Scientist: A lone phenylalanine sits among the many glutamates of this site on a YCII-related domain-containing protein from Actinomycetes. The target sequence is: MSIYAVTYLYADDTALKDRHRPEHREFLGALHAEGTLLASGPYTDEDGGALLILQGEGTAAEVLSVLDPDPFRREGVVLERSIRPWNVVIGGFGTA

The starting binder, a nanobody, is: EVQLVESGGGLVQAGGSLRLSCVASGITRNSYFMAWYRQPPGNERDWVATIVGSRPFEADSVKGRFTVSRDNAKNTLYLQMNSLEPEDTATYYCWDAKRSIWGQGTLVTVSS

A model of the two together, with the target as the first chain:
Amino acid sequence: MSIYAVTYLYADDTALKDRHRPEHREFLGALHAEGTLLASGPYTDEDGGALLILQGEGTAAEVLSVLDPDPFRREGVVLERSIRPWNVVIGGFGTA
Amino acid sequence: EVQLVESGGGLVQAGGSLRLSCVASGITRNSYFMAWYRQPPGNERDWVATIVGSRPFEADSVKGRFTVSRDNAKNTLYLQMNSLEPEDTATYYCWDAKRSIWGQGTLVTVSS
């Protein structure tokens, strides 16, 4: 099981985000409850976006596909997604 | 070894219905996170539906027509497909997201 950092780039459309945020959080909450999503949250700078920390098996592309149902992706809140494998050296999610 | 086997595909007329099944073997229970994808002829694989626990998510293109569900006692994932259209013609794949295992696929052909 490997850990990945996913970055969302958001569209500059606060109303669209607000409209879909409840369903987006419900989806991510389900992923967190079952253990695939370890943490997520928006970046607080001016560029707009979010970091999501996932764990999973398979390729990076397959791990990213876990997020395909996200209402933020489907409704155009997310303009781009990127994924990078991430090695936790200090701290961690799960067993340290 | 864990394997996923899809079944229930076939030829159906437009407006018809099919129910696909995906049976997992080699495990005592299904992953919490299971999905259906489809690959139309000559095209890339597209997301169709996902179930996380008992909570379904369906792609906009199939919402209202397709329903994903599961029977945990039988380690089986289902896709009920109603009001089928020729554009639904594809090979349908079951995906265990947590184990990252794909099934072999079942062909659905919708004729006009």

Colleague: The structures are modelled and every effect on binding is a prediction, with nothing measured. Numbering runs sequentially along each chain, rather than by an antibody scheme. Each step is compared with the incumbent, the best design so far.

Scientist: How would you characterise the effect of V52->I, in CDR2?

Colleague: Favourable: predicted binding improves, and this becomes the incumbent. Valine rests against target A30 and E34, while isoleucine also reaches F27 and L31, so its extra carbon probably fills hydrophobic space along that helix. Binder K98 also gains a salt bridge to target E34.

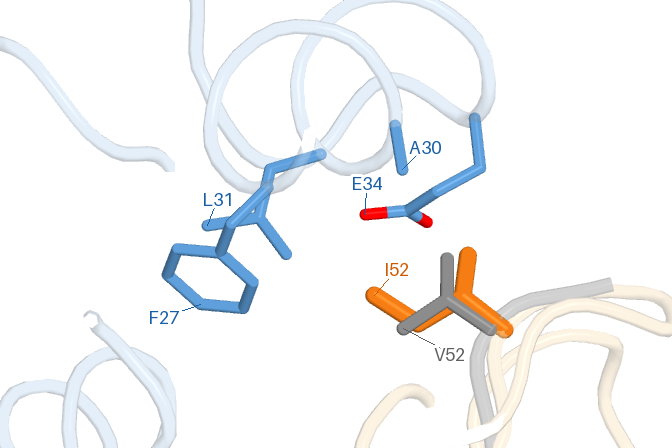
V52->I beside target F27, A30, L31 and E34, with the old side chain gray, the new one orange and target residues blue. Each close-up shows one of several predicted models, with close polar atoms joined by dashes; some don't hold up in repeat predictions, and the text doesn't count them.

Scientist: How would you categorise R99->H/S100->T, in CDR3?

Colleague: Strongly affinity-reducing in the model, so the incumbent stays. Position 99 loses its faint touch on target E57. Threonine lies against target E57 and G58 but lacks serine's hydrogen bond to E62. Salt bridges from binder R55 to target E26 and binder K98 to target E34 also vanish. These polar losses may explain the drop, though neither replacement is isolated.

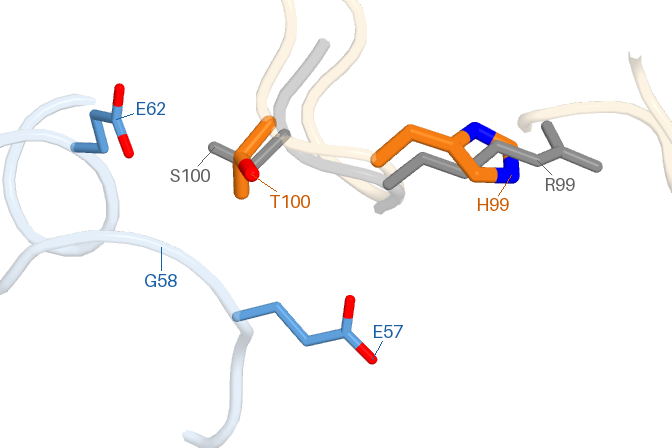
R99->H/S100->T with target E57, G58 and E62.

Scientist: True or false: I52->T/F57->L, in CDR2, would cost some binding.

Colleague: True, the predicted loss is large, and the pair is dropped. In the incumbent, I52 covers the target helix and F57 leans on target F27 and P69. The variant cannot be placed reliably, so a weakened hydrophobic patch is only an inference.

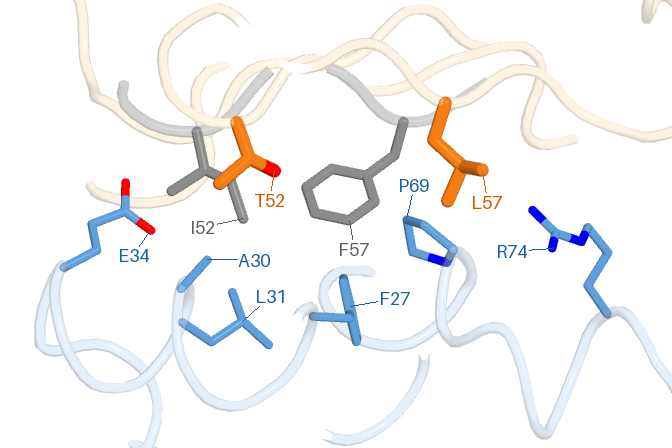
I52->T/F57->L with target F27, A30, L31, E34, P69 and R74.

Scientist: What is the effect of F57->L/E58->D?

Colleague: Unfavourable: predicted binding suffers badly, and the incumbent holds. The ring at 57 goes again, while its CDR2 neighbour E58 only grazes target R74 to begin with. There is no trustworthy pose to read. Suspicion falls on the leucine shared with the previous step, but it never appears alone.

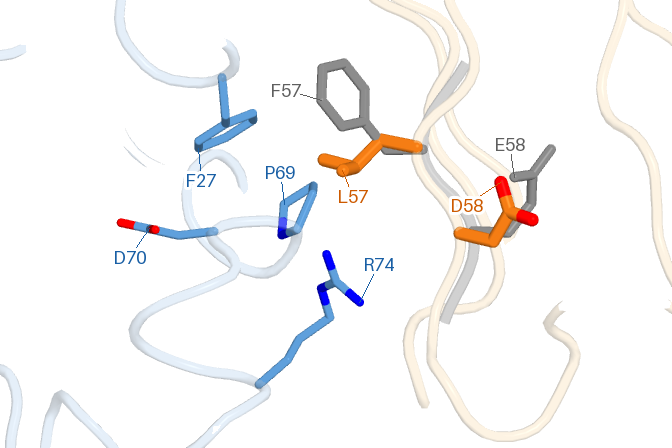
F57->L/E58->D laid onto the earlier design's pose, with target F27, P69, D70 and R74.

Scientist: Which category does F57->Y fall into?

Colleague: Affinity-enhancing, by prediction, and it is carried forward. Tyrosine sits against target F27 and P69 just as phenylalanine does. It adds a hydroxyl while keeping the ring, but the contacts at this step don't explain the gain.

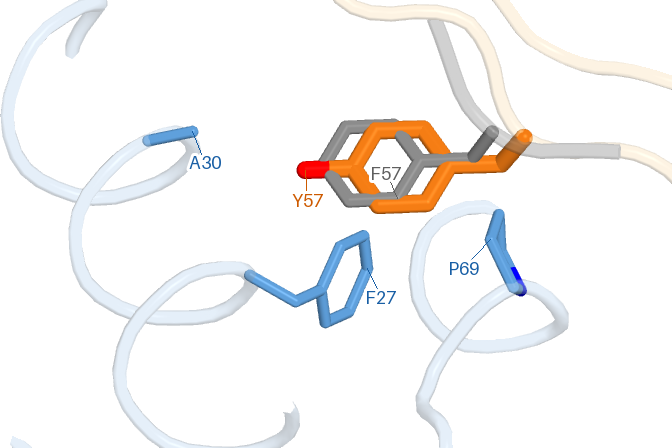
F57->Y with target F27, A30 and P69.

Scientist: True or false: Y57->E would give up some binding.

Colleague: True, much of the modelled binding is lost, so tyrosine stays. Glutamate leaves target F27 and P69 for a salt bridge with R74, and the pose shifts. Binder F33 slides from target V66 toward F27 and A30, and binder Y32 gains a backbone hydrogen bond with target E34. Binder Y37 loses its bond to target D68, and binder T50 leaves target P69. The new charge pair apparently cannot replace the ring.

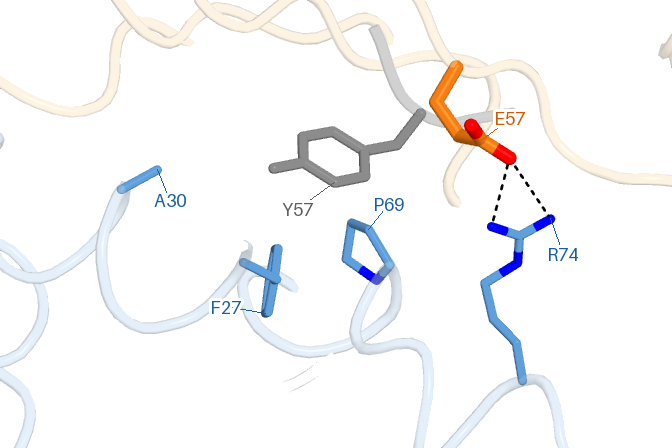
Y57->E with target F27, A30, P69 and R74.

Scientist: How does Y57->T affect binding?

Colleague: Very unfavourably in the prediction, and it is set aside. Threonine merely brushes target R74, and the pose shifts with the same gains and losses elsewhere. Since a neutral residue does this too, the missing ring is a likelier cause than glutamate's charge.

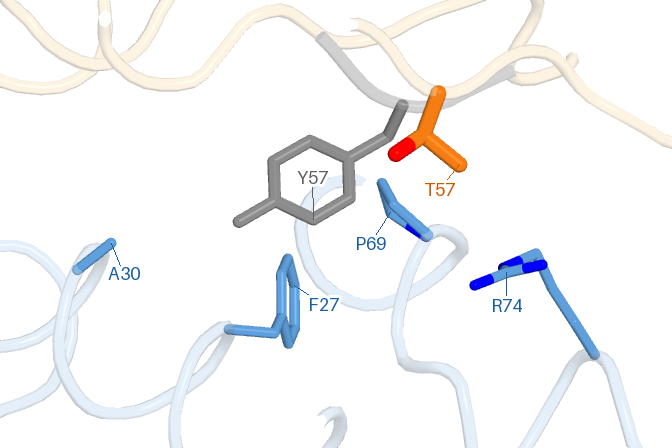
Y57->T with target F27, A30, P69 and R74.

Scientist: How would you classify W95->Q, in CDR3?

Colleague: Sharply affinity-reducing, as computed, so tryptophan remains. Its broad ring spans target E62, S65 and V66, whereas glutamine hardly reaches S65. Binder I52 picks up contact with target L31, but that seems a poor return for uncovering this helix.

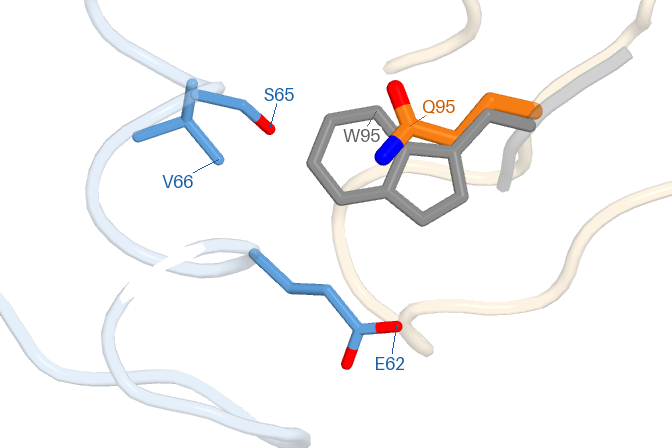
W95->Q with target E62, S65 and V66.

Scientist: True or false: K98->N, also in CDR3, would cost binding.

Colleague: False; predicted binding is about the same, and the incumbent keeps lysine. Lysine forms a salt bridge with target E34 and a hydrogen bond to its backbone. Asparagine still hydrogen-bonds to E34, which suggests the charge is dispensable.

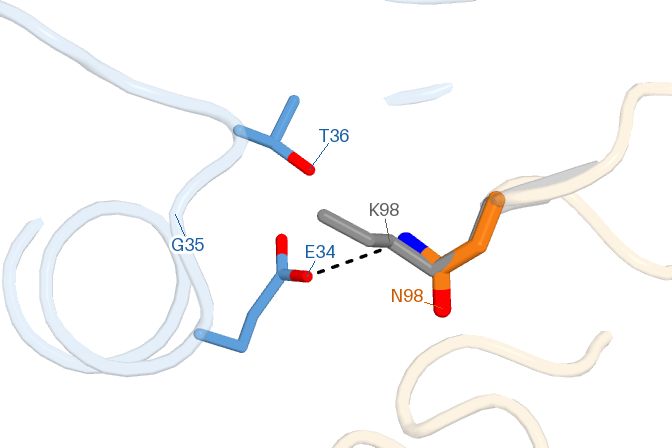
K98->N with target E34, G35 and T36.

Scientist: Characterise R55->L, in CDR2.

Colleague: Neutral: modelled binding is essentially unaltered, and arginine stays. Its salt bridge to target E26 gives way to leucine resting on the same residue. Either that packing compensates, or the bridge contributes little.

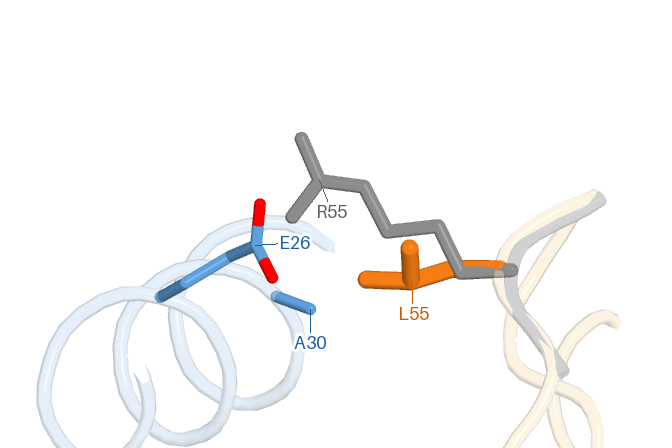
R55->L with target E26 and A30.

Scientist: Where does F33->M/W95->K belong?

Colleague: It is predicted to be severely affinity-reducing, and is not kept. Binder F33, in CDR1, covers target L31 and V66, and binder W95 meets V66 too. Flexible chains replace both rings, and no dependable pose emerges. The result fits the earlier loss of tryptophan, but methionine's share is unknown.

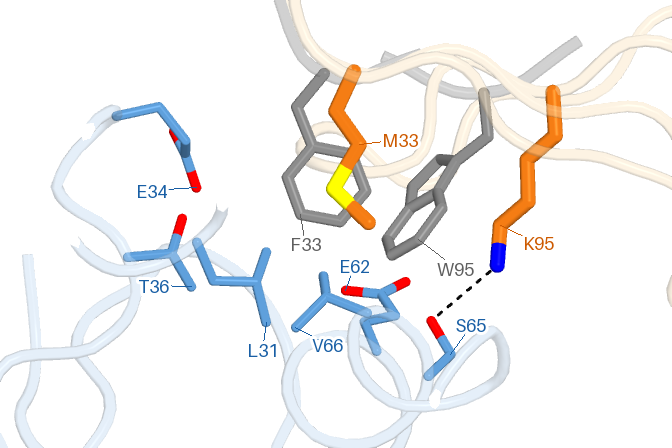
F33->M/W95->K with target L31, E34, T36, E62, S65 and V66.

Scientist: True or false: F33->S would lose some binding.

Colleague: True, predicted binding falls, and the incumbent stands. Serine gives up target L31 and V66 and only skims E34, probably being too small and polar for that patch. Binder I52 gains contact with target L31, while binder K98 loses its salt bridge.

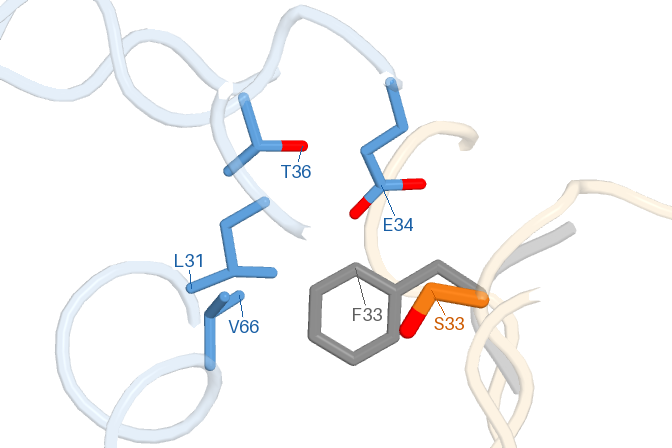
F33->S with target L31, E34, T36 and V66.

Scientist: And the effect of F33->W?

Colleague: Unfavourable: binding is expected to suffer, so phenylalanine stays. Tryptophan keeps target L31 and V66 and adds T36, but binder I52 loses target A30. The larger ring may crowd the neighbouring packing.

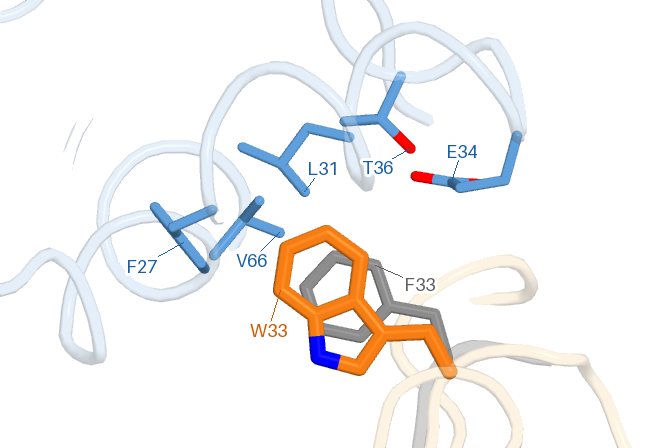
F33->W with target F27, L31, E34, T36 and V66.

Scientist: Categorise K98->L/S100->G.

Colleague: Heavily affinity-reducing in the model, and it is discarded. Leucine trades the polar bonds to target E34 for contact with M1. Glycine loses the hydrogen bond to target E62 and scarcely meets E57. Both steps that replace binder S100 lose that bond and fare badly, but both also disturb binder K98's pairing, so the causes stay entangled.

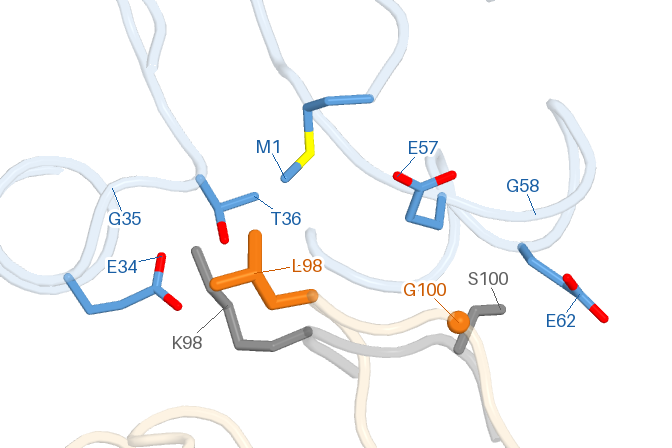
K98->L/S100->G with target M1, E34, G35, T36, E57, G58 and E62.

Scientist: True or false: F33->Y/G53->L would cost binding.

Colleague: False; it gains predicted binding and becomes the incumbent. Tyrosine retains the packing against target L31 and V66 and adds a hydrogen bond to the V66 backbone. In CDR2, leucine reaches target E34 where glycine has no steady contact. Binder I52 also gains contact with E34, though binder K98 loses its bridge there. Either replacement, or both, could be responsible.

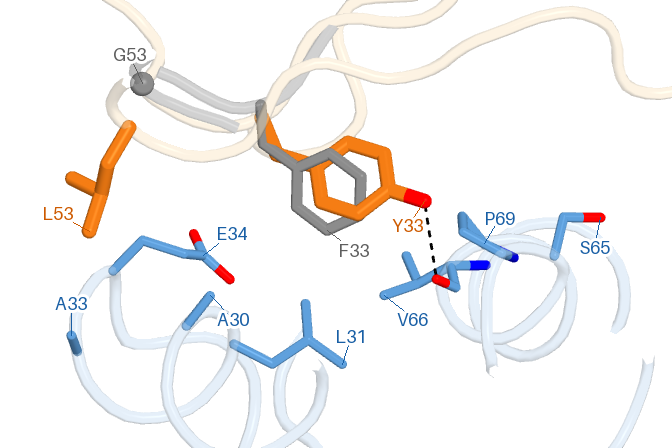
F33->Y/G53->L with target A30, L31, A33, E34, S65, V66 and P69.

Scientist: What does Y32->S/E58->Y do to binding?

Colleague: It is favourable: computed binding improves, and both are kept. In CDR1, tyrosine only grazes target E34, whereas the smaller serine settles against it and forms a hydrogen bond. Position 58 just brushes target R74 before and after. Binder K98 regains its salt bridge to target E34 and hydrogen-bonds to target T36. The visible gains cluster around E34, but neither replacement can be credited alone.

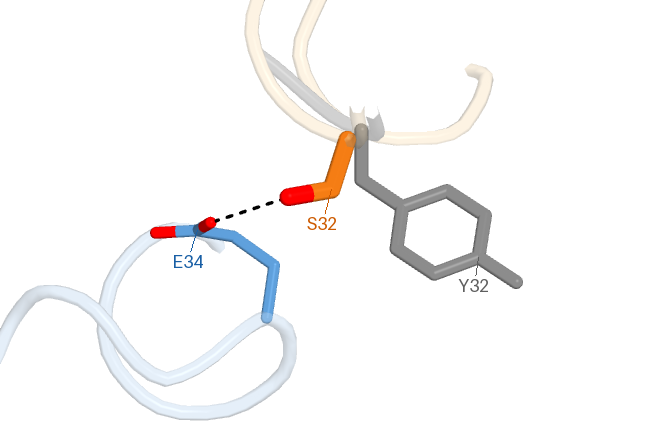
Y32->S with target E34.

Scientist: Which design comes out best overall?

Colleague: The one carrying Y32->S/F33->Y/V52->I/G53->L/F57->Y/E58->Y. It is predicted to bind far better than the start, with a confidently modelled interface. Its sequence is: EVQLVESGGGLVQAGGSLRLSCVASGITRNSSYMAWYRQPPGNERDWVATIILSRPYYADSVKGRFTVSRDNAKNTLYLQMNSLEPEDTATYYCWDAKRSIWGQGTLVTVSS

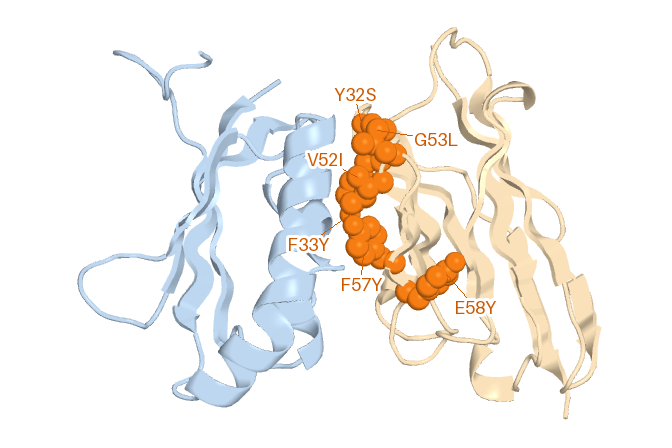
The whole final complex, with the target pale blue, the binder pale orange and side chains that differ from the start as orange spheres.

Scientist: So what does this target want from a binder?

Colleague: The predictions favour well-fitted hydrophobic cover over target F27, L31, V66 and P69. On the binder, that means isoleucine at 52, tryptophan at 95, and a single aromatic ring at both 33 and 57. Tyrosine does best at 57, and in the final model it also hydrogen-bonds to target E26. Binder Y37, W47, T50 and W102 contribute contacts as well, though no step tests them.

Around that core, the models favour hydrogen-bonding partners for the acidic residues, such as binder S32 and K98 at target E34 and binder S100 at target E62, with the caution that this evidence comes mostly from paired replacements. Positive charge at binder 55 or 98 looks individually optional. The predictions argue against trading the rings at 33, 57 or 95 for small or polar non-aromatic side chains, and against enlarging 33 to tryptophan.